Client: The target is the Polymerase beta nucleotidyltransferase domain-containing protein from Spirochaetaceae.
Target sequence: MARILIDEKSWIKLTGIFEKLYPKSLIWAYGSRIDGTAHSGSDLDLAIVDYGQDDRDYMGLKKAIQESNIPFLIDIFELDKLPDSFQQEIKRSYAVLYNGKVQRNLGVP
Starting binder: MSEKEKKAYEKAEKEFKKIIEELIKEGEIEPDVEFVRALLDENGRFTFHFKAKKNGKPIILILHSEN

Predicted structure:
């Protein structure tokens, strides 16, 4: 089972950055916050699966996150640039943090 | 929504209801939990977002189905 617990203020800041800079992106969370080993000070590990546009300003995105004053460390990486074994590990255990391609706000029974 | 997607949604919903009940019982979150959205990934798995509280503080709970 994969889960994330994040304070609402930090979540609003983080998703707001993705909405502004890469509104059609796909961002996964992985690592200790997903596998149930996290505590309140744990890092949030993110993978950019798809920027959703041709412009890829990784350093600009990383800088925007760093300047947001979120009270814990956020590590963000481009999925396709990680070692292959690490990519496969992430694909086995992740949660979707942000998906700008799917516009469903509510589940429909 | 396709029949395959409906089945995945229903499976995820049952799993997440159990997880939320356990988190409440363990004192990790408070009982007043609000569904926000469901996101479907390319592998047919759902991620659900919920608003909740932990020790009086607003939090977002994100649950991802394993299939």
């Amino acid at each position: 089972m994969a889960r994330i617990l994040i304070d609402e203020k930090s979540w609003i800041k983080l998703t707001g950055i993705f909405e502004k800079l890469y509104p059609k992106s796909l961002i996964w969370a992985y690592g200790s916050r997903i596998d149930g080993t996290a505590h309140s000070g744990s890092d949030l590990d993110l993978a950019i699966v798809d920027y959703g546009q041709d412009d890829r300003d990784y350093m600009g995105l990383k800088k925007a996150i760093q300047e947001s004053n979120i009270p814990f460390l956020i590590d963000i990486f481009e999925l396709d640039k990680l070692p292959d074994s690490f990519q496969q590990e992430i694909k086995r255990s992740y949660a979707v943090l942000y998906n700008g391609k799917v516009q469903r706000n509510l589940g429909v029974p | 929504m396709s029949e395959k997607e409906k089945k995945a949604y229903e499976k995820a919903e049952k799993e997440f209801k159990k997880i939320i009940e356990e988190l409440i019982k363990e004192g990790e979150i408070e009982p007043d939990v609000e569904f926000v959205r469901a996101l479907l990934d390319e592998n047919g798995r759902f991620t659900f977002h919920f608003k909740a509280k932990k020790n009086g503080k607003p939090i977002i709970l994100i649950l991802h189905s394993e299939n």
The structures and the binding changes discussed here are a computational model's predictions; none of them was observed in an experiment.

Client: The first candidate pairs two swaps in the binder: F35L in its first strand and L61I in its third. What happens?

Consultant: The pair is predicted to improve binding, so both swaps stay. F35 lies against L106 and G107 in a target loop, whereas L35 makes only light contact with V108. Position 61 rests on the target's L5 before and after. Elsewhere, the binder's E15 gains contact with M1 and its A38 with L106. Those gains may matter more than what F35 gives up, but the two swaps aren't separated, so neither earns the credit.

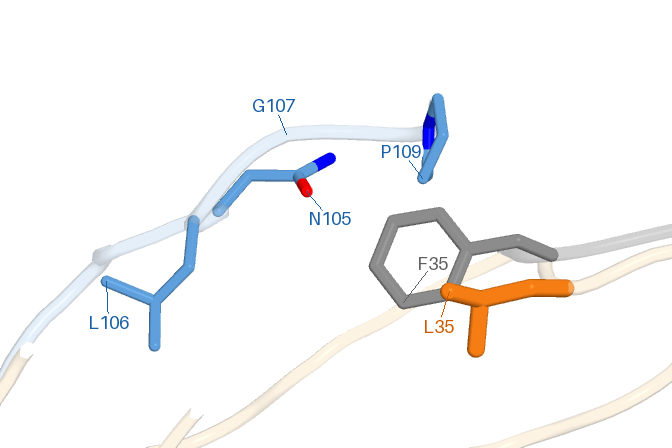
F35L, with the old side chain in gray, the new one in orange and target residues N105, L106, G107 and P109 in blue. Each close-up shows one of several predicted models, with close polar atoms joined by dashes; only those that persist from model to model count as bonds in the text.

Client: On that new best design so far, take E26D in the first helix with H64I near the end of the third strand.

Consultant: This candidate is a poorer predicted binder, and neither swap is kept. Position 26 has no steady target contact with either residue. H64 pairs backbone to backbone with A2, and its side chain hydrogen-bonds to the backbone of Y94 while touching Y94 and A95. I64 keeps the pairing and the greasy contacts, adding A2, but it can't make that side-chain hydrogen bond. That loss is a plausible reason, though the binder's I59 also loses contact with I6 and D7.

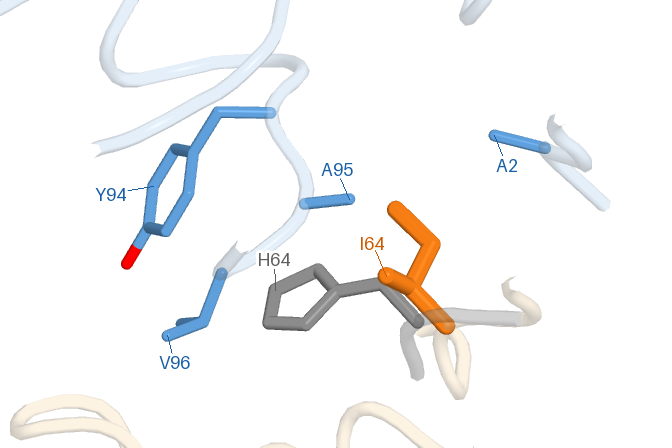
H64I, shown with target residues A2, Y94, A95 and V96.

Client: Next, N43F in the loop after the first strand, together with I61M in the third strand?

Consultant: Computed binding goes down, and the best design so far stands. N43 hydrogen-bonds to the target's Y94; F43 can't do so through its side chain and only grazes that tyrosine. M61 still rests on L5, as I61 does. The binder's F46 loses L106, and its E66 loses M1. Losing a polar partner for Y94 may contribute, but the pair leaves the share of each swap open.

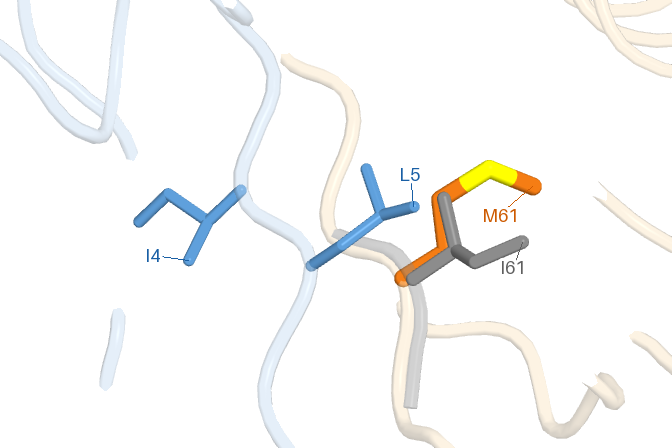
I61M, shown with target residues I4 and L5.

Client: A38D is a single swap in the first strand, beside the target's 103–108 loop. Does an acid suit that spot?

Consultant: Aspartate is predicted to impair binding here, so A38 remains. A38 touches L106. D38 keeps that contact and adds a salt bridge with R104, which looks like a gain on paper. Meanwhile the binder's F46 lets go of L106. Perhaps the lost greasy contact outweighs the new charge pair; at the least, a salt bridge in the model doesn't guarantee a better prediction.

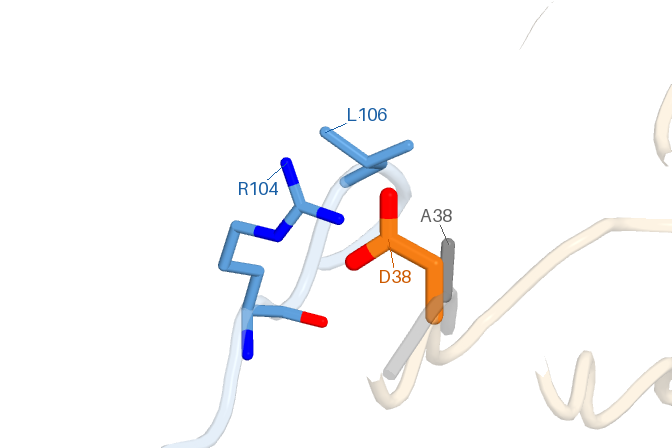
A38D, shown with target residues R104 and L106.

Client: What about I62E, in the middle of the third strand?

Consultant: Computed binding drops sharply, and the swap is dropped. I62 pairs through its backbone with I4 in a target strand, and its side chain lies against I4 and W11. With E62 the model gives no reliable placement, so the new contacts can't be read. The likely problem is a charged side chain where the neighbors are greasy.

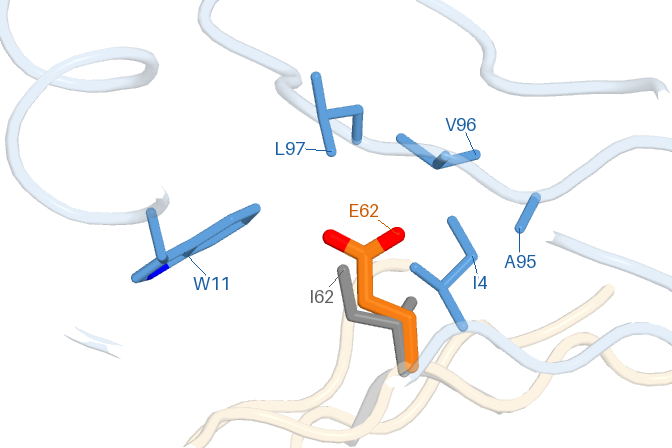
I62E laid onto the earlier design's pose, with target residues I4, W11, A95, V96 and L97.

Client: Then L39W, which puts a much larger side chain in the first strand.

Consultant: The tryptophan makes a poorer predicted binder, so L39 stays. L39 lightly touches the target's V96 and L106, while W39 moves to Q103. The binder's T47 also loses its side-chain hydrogen bond to the backbone of V96. Size is the simplest suspect: the bulky ring may not fit where leucine sits.

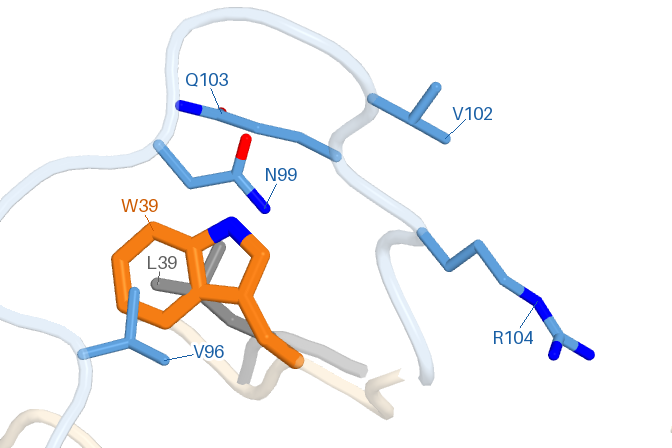
L39W, shown with target residues V96, N99, V102, Q103 and R104.

Client: E5D keeps the charge in the first helix but shortens the side chain. How does it fare?

Consultant: It is predicted to impair binding, and E5 is retained. E5 makes slight contact with R104 of the target; D5 has no steady partner. The shorter acid probably doesn't reach the arginine as well. The binder's A38 also loses its contact with L106.

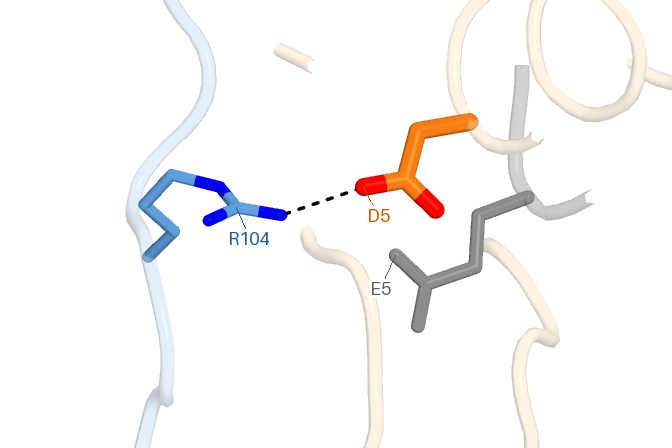
E5D, shown with target residue R104.

Client: And P58A, at the start of the third strand?

Consultant: Predicted binding is far worse, so the proline stays. Yet the listed contacts hardly change: both P58 and A58 pair through the backbone with E8 and touch it, and the binder's L39 even gains N105. The contacts don't explain the drop. Proline is more rigid than alanine, so a looser strand start is one possibility, no more than that.

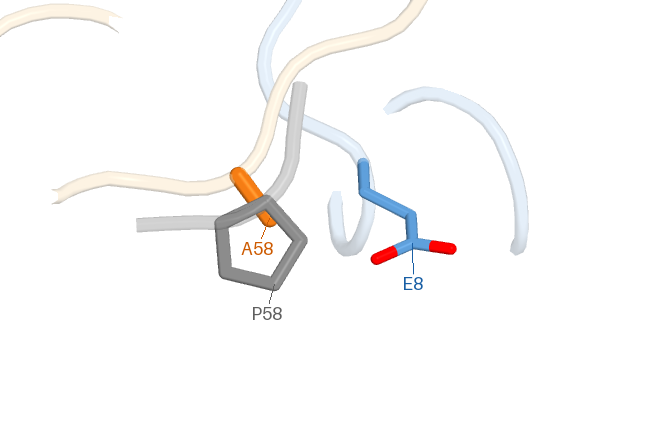
P58A, shown with target residue E8.

Client: Now F46W in the second strand and L63R in the third, tried together.

Consultant: Computed binding goes down, and both swaps are left out. F46 rests on L106, but W46 has no steady target contact. L63 lies against R3, and R63 stays there with the same positive charge as its neighbor. New contacts form with W11 and Y94, while M1 and L106 lose some of theirs. Repulsion between the arginines is a fair inference, though the pair can't show how much each swap costs.

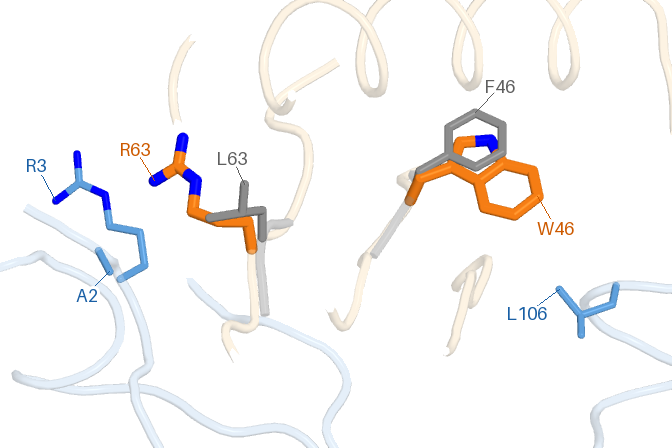
L63R and F46W, shown with target residues A2, R3 and L106.

Client: Another pair: A38E in the first strand and I62T in the third.

Consultant: This one is a far poorer predicted binder, and nothing is carried forward. A38 touches L106, and I62 pairs with I4 and covers I4 and W11. The model places neither E38 nor T62 reliably, so the new contacts say little. Threonine is smaller and more polar than isoleucine, which may weaken the greasy patch, but this candidate alone can't assign the blame.

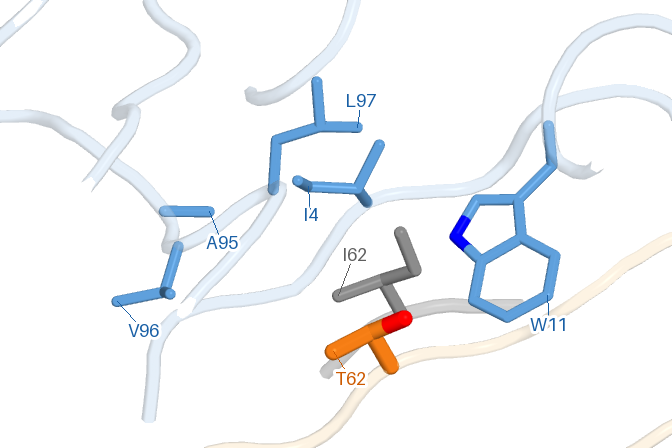
I62T, shown with target residues I4, W11, A95, V96 and L97.

Client: D41I at the end of the first strand, with H64Y in the third?

Consultant: The combination is predicted to impair binding, so D41 and H64 stay. D41 hydrogen-bonds to Y94, and I41 has no steady contact. Y64 loses the backbone pairing with A2 and the side-chain hydrogen bond to the backbone of Y94, keeping light touches on M1, A2 and Y94. The binder's T47 loses V96, and I62 loses its packing against I4. Fewer polar links may be the reason, with the split between the swaps unknown.

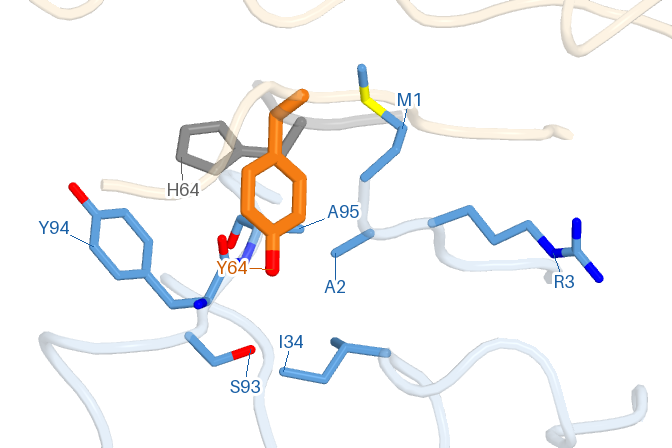
H64Y, shown with target residues M1, A2, R3, I34, S93, Y94 and A95.

Client: E13R reverses a charge in the first helix. What does that do?

Consultant: Practically nothing: predicted binding is about the same, and the swap isn't adopted. E13 has no steady target contact, while R13 reaches P109, as does the binder's Y9. T47 loses its hydrogen bond to the backbone of V96. The gains and the loss may simply offset each other.

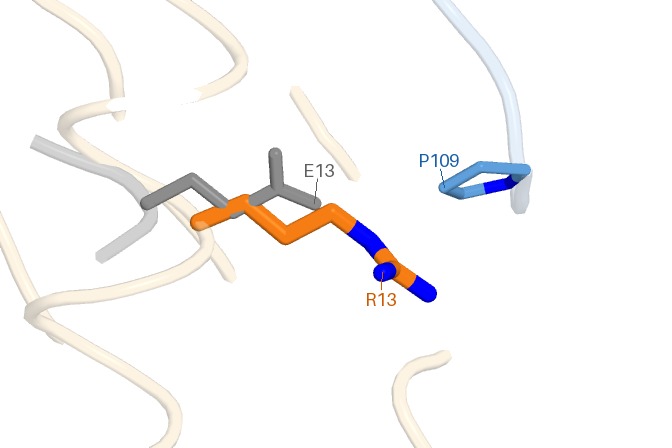
E13R, shown with target residue P109.

Client: Still on the best design so far, L63I changes only the shape of a greasy side chain in the third strand.

Consultant: Computed binding goes up, and I63 joins F35L and L61I in the new best design so far. L63 rests on R3, whereas I63 rests on M1. Trading a charged neighbor for a greasy one may help. The binder's F16 loses M1 and T47 loses its hydrogen bond to the backbone of V96, so the predicted improvement comes despite fewer contacts elsewhere.

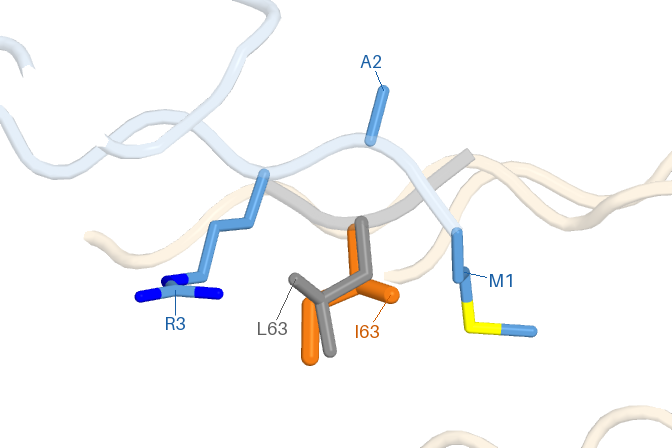
L63I, shown with target residues M1, A2 and R3.

Client: With I63 in place, L23A trims a side chain in the first helix.

Consultant: That swap is predicted to impair binding severely, so L23 remains. Position 23 lightly touches R3 either way. The losses lie elsewhere: E5's salt bridge with R104, A38's backbone pairing with L106, and I59's contact with D7. Alanine fills less space, which may leave the helix poorly supported.

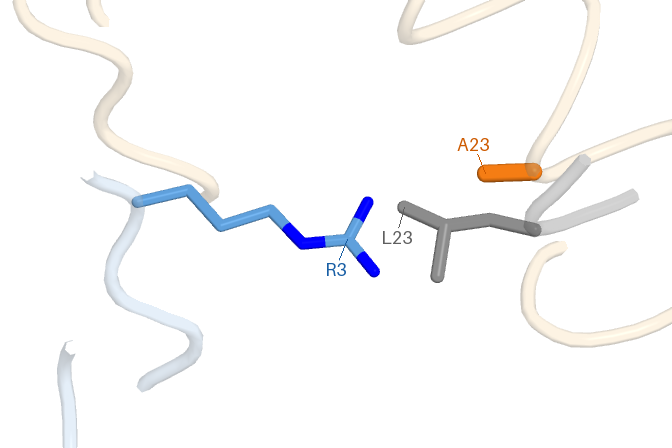
L23A, shown with target residue R3.

Client: I63R, then, tests arginine at 63 by itself.

Consultant: Arginine is a far poorer predicted binder, and I63 stays. I63 rests on M1. R63 gains a side-chain hydrogen bond to the backbone of A2 and touches A2 and R3, but it brings like charges together at R3, and the binder's I59 loses L5. The repulsion probably costs more than the hydrogen bond returns. This also makes L63R a likelier contributor to the earlier drop with F46W.

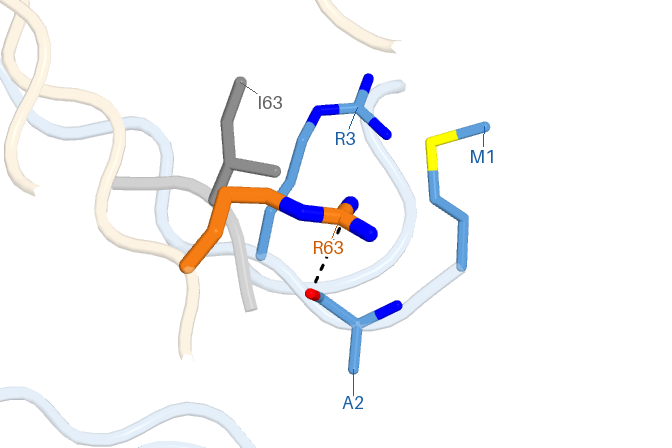
I63R, shown with target residues M1, A2 and R3.

Client: What if both neighbors become methionine, I62M with I63M?

Consultant: Computed binding falls, and both isoleucines are kept. M62 holds the backbone pairing with I4 and the contacts with I4 and W11. M63 shifts from M1 to R3, while the binder's F16 gains M1. Methionine is greasy but more flexible than isoleucine, which may be the cost; the pair doesn't show at which position.

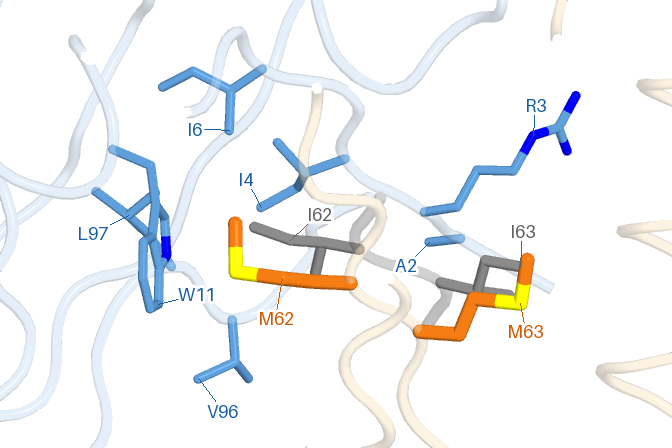
I62M and I63M, shown with target residues A2, R3, I4, I6, W11, V96 and L97.

Client: Take A38E again, this time without a change at 62.

Consultant: Predicted binding is essentially unchanged, so A38 stays by default. A38 pairs through its backbone with L106 and touches it. E38 still touches L106 and adds a side-chain hydrogen bond to the backbone of G107, which may make up for the lost pairing. Since glutamate is tolerated here, I62T looks the likelier culprit in the earlier pair, although position 63 was still leucine then.

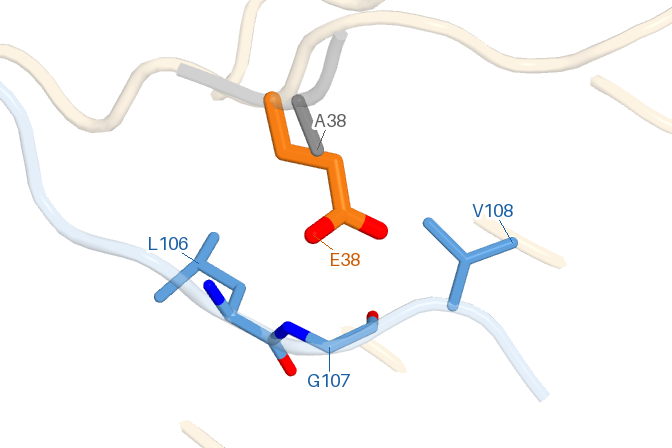
A38E, shown with target residues L106, G107 and V108.

Client: F16Y adds a hydroxyl to a ring in the first helix.

Consultant: Tyrosine is a better predicted binder, and Y16 is carried forward. The contacts don't say why: F16 and Y16 both make only slight contact with M1.

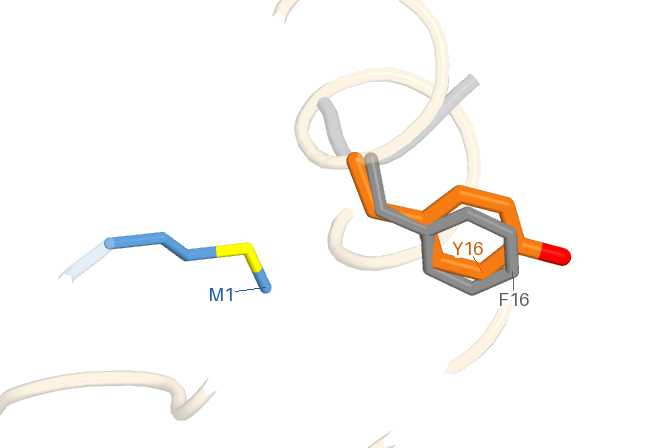
F16Y, shown with target residue M1.

Client: On this updated design, try E15Q in the first helix with T47V in the second strand.

Consultant: The two together are predicted to impair binding, so neither is kept. Q15 touches M1 just as E15 does. T47 brushes V96, but V47 has no steady contact. The binder's L39 loses Q103, I59 loses L5 and H64 loses Y94. Both swaps remove polar character, which may matter, but their effects can't be separated.

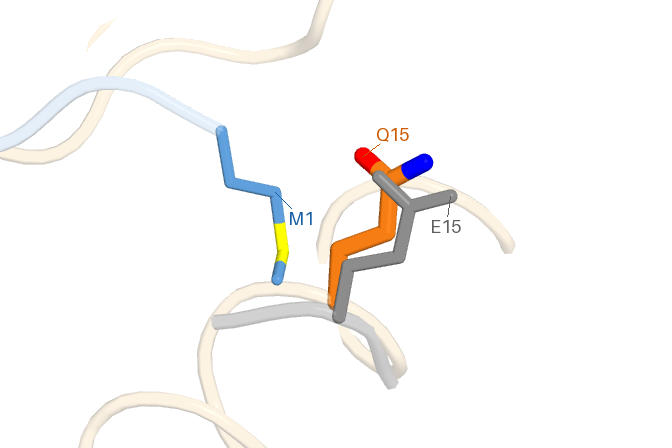
E15Q, shown with target residue M1.

Client: Which design is the overall best, then, and what does this target want?

Consultant: The best carries F16Y, F35L, L61I and L63I, and its predicted binding is far better than the starting binder's.
Final binder: MSEKEKKAYEKAEKEYKKIIEELIKEGEIEPDVELVRALLDENGRFTFHFKAKKNGKPIIIIIHSEN

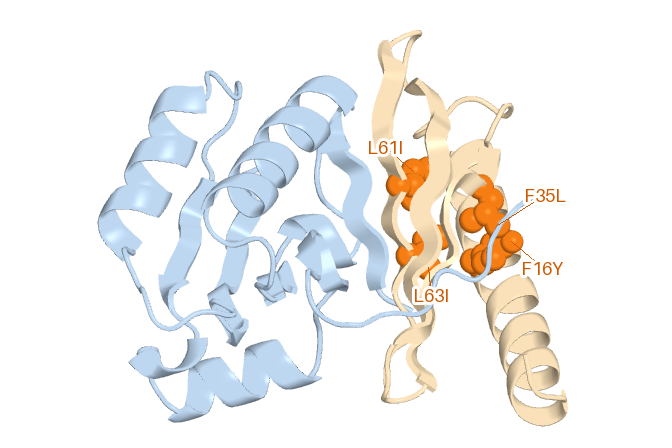
The whole final complex, with the target in pale blue, the binder in pale orange and the side chains that differ from the start as orange spheres.

Consultant: The predictions favor a third strand that pairs with the target's A2, I4, I6 and E8 along the backbone. Within it, isoleucine suits 62, against I4 and W11, and 63, near M1. Charge is heavily penalized at both, and methionine at the two together does worse. Position 61 wants a greasy residue against L5, and P58 is worth keeping even though its contacts don't show why. H64 is best left alone, though its replacements were tried only in pairs.

In the first helix, the model prefers a full-sized L23, an E5 long enough to reach R104, and tyrosine at 16 for reasons unclear. Along the first strand, leucine beats tryptophan at 39, and 38 accepts alanine or glutamate but not aspartate. L35 is part of a winning pair, so its own value is unproven, as are the separate roles of E15, D41, N43, F46 and T47. What to avoid, then, is arginine near R3, charge in the greasy strand, and the assumption that a new contact must raise predicted binding.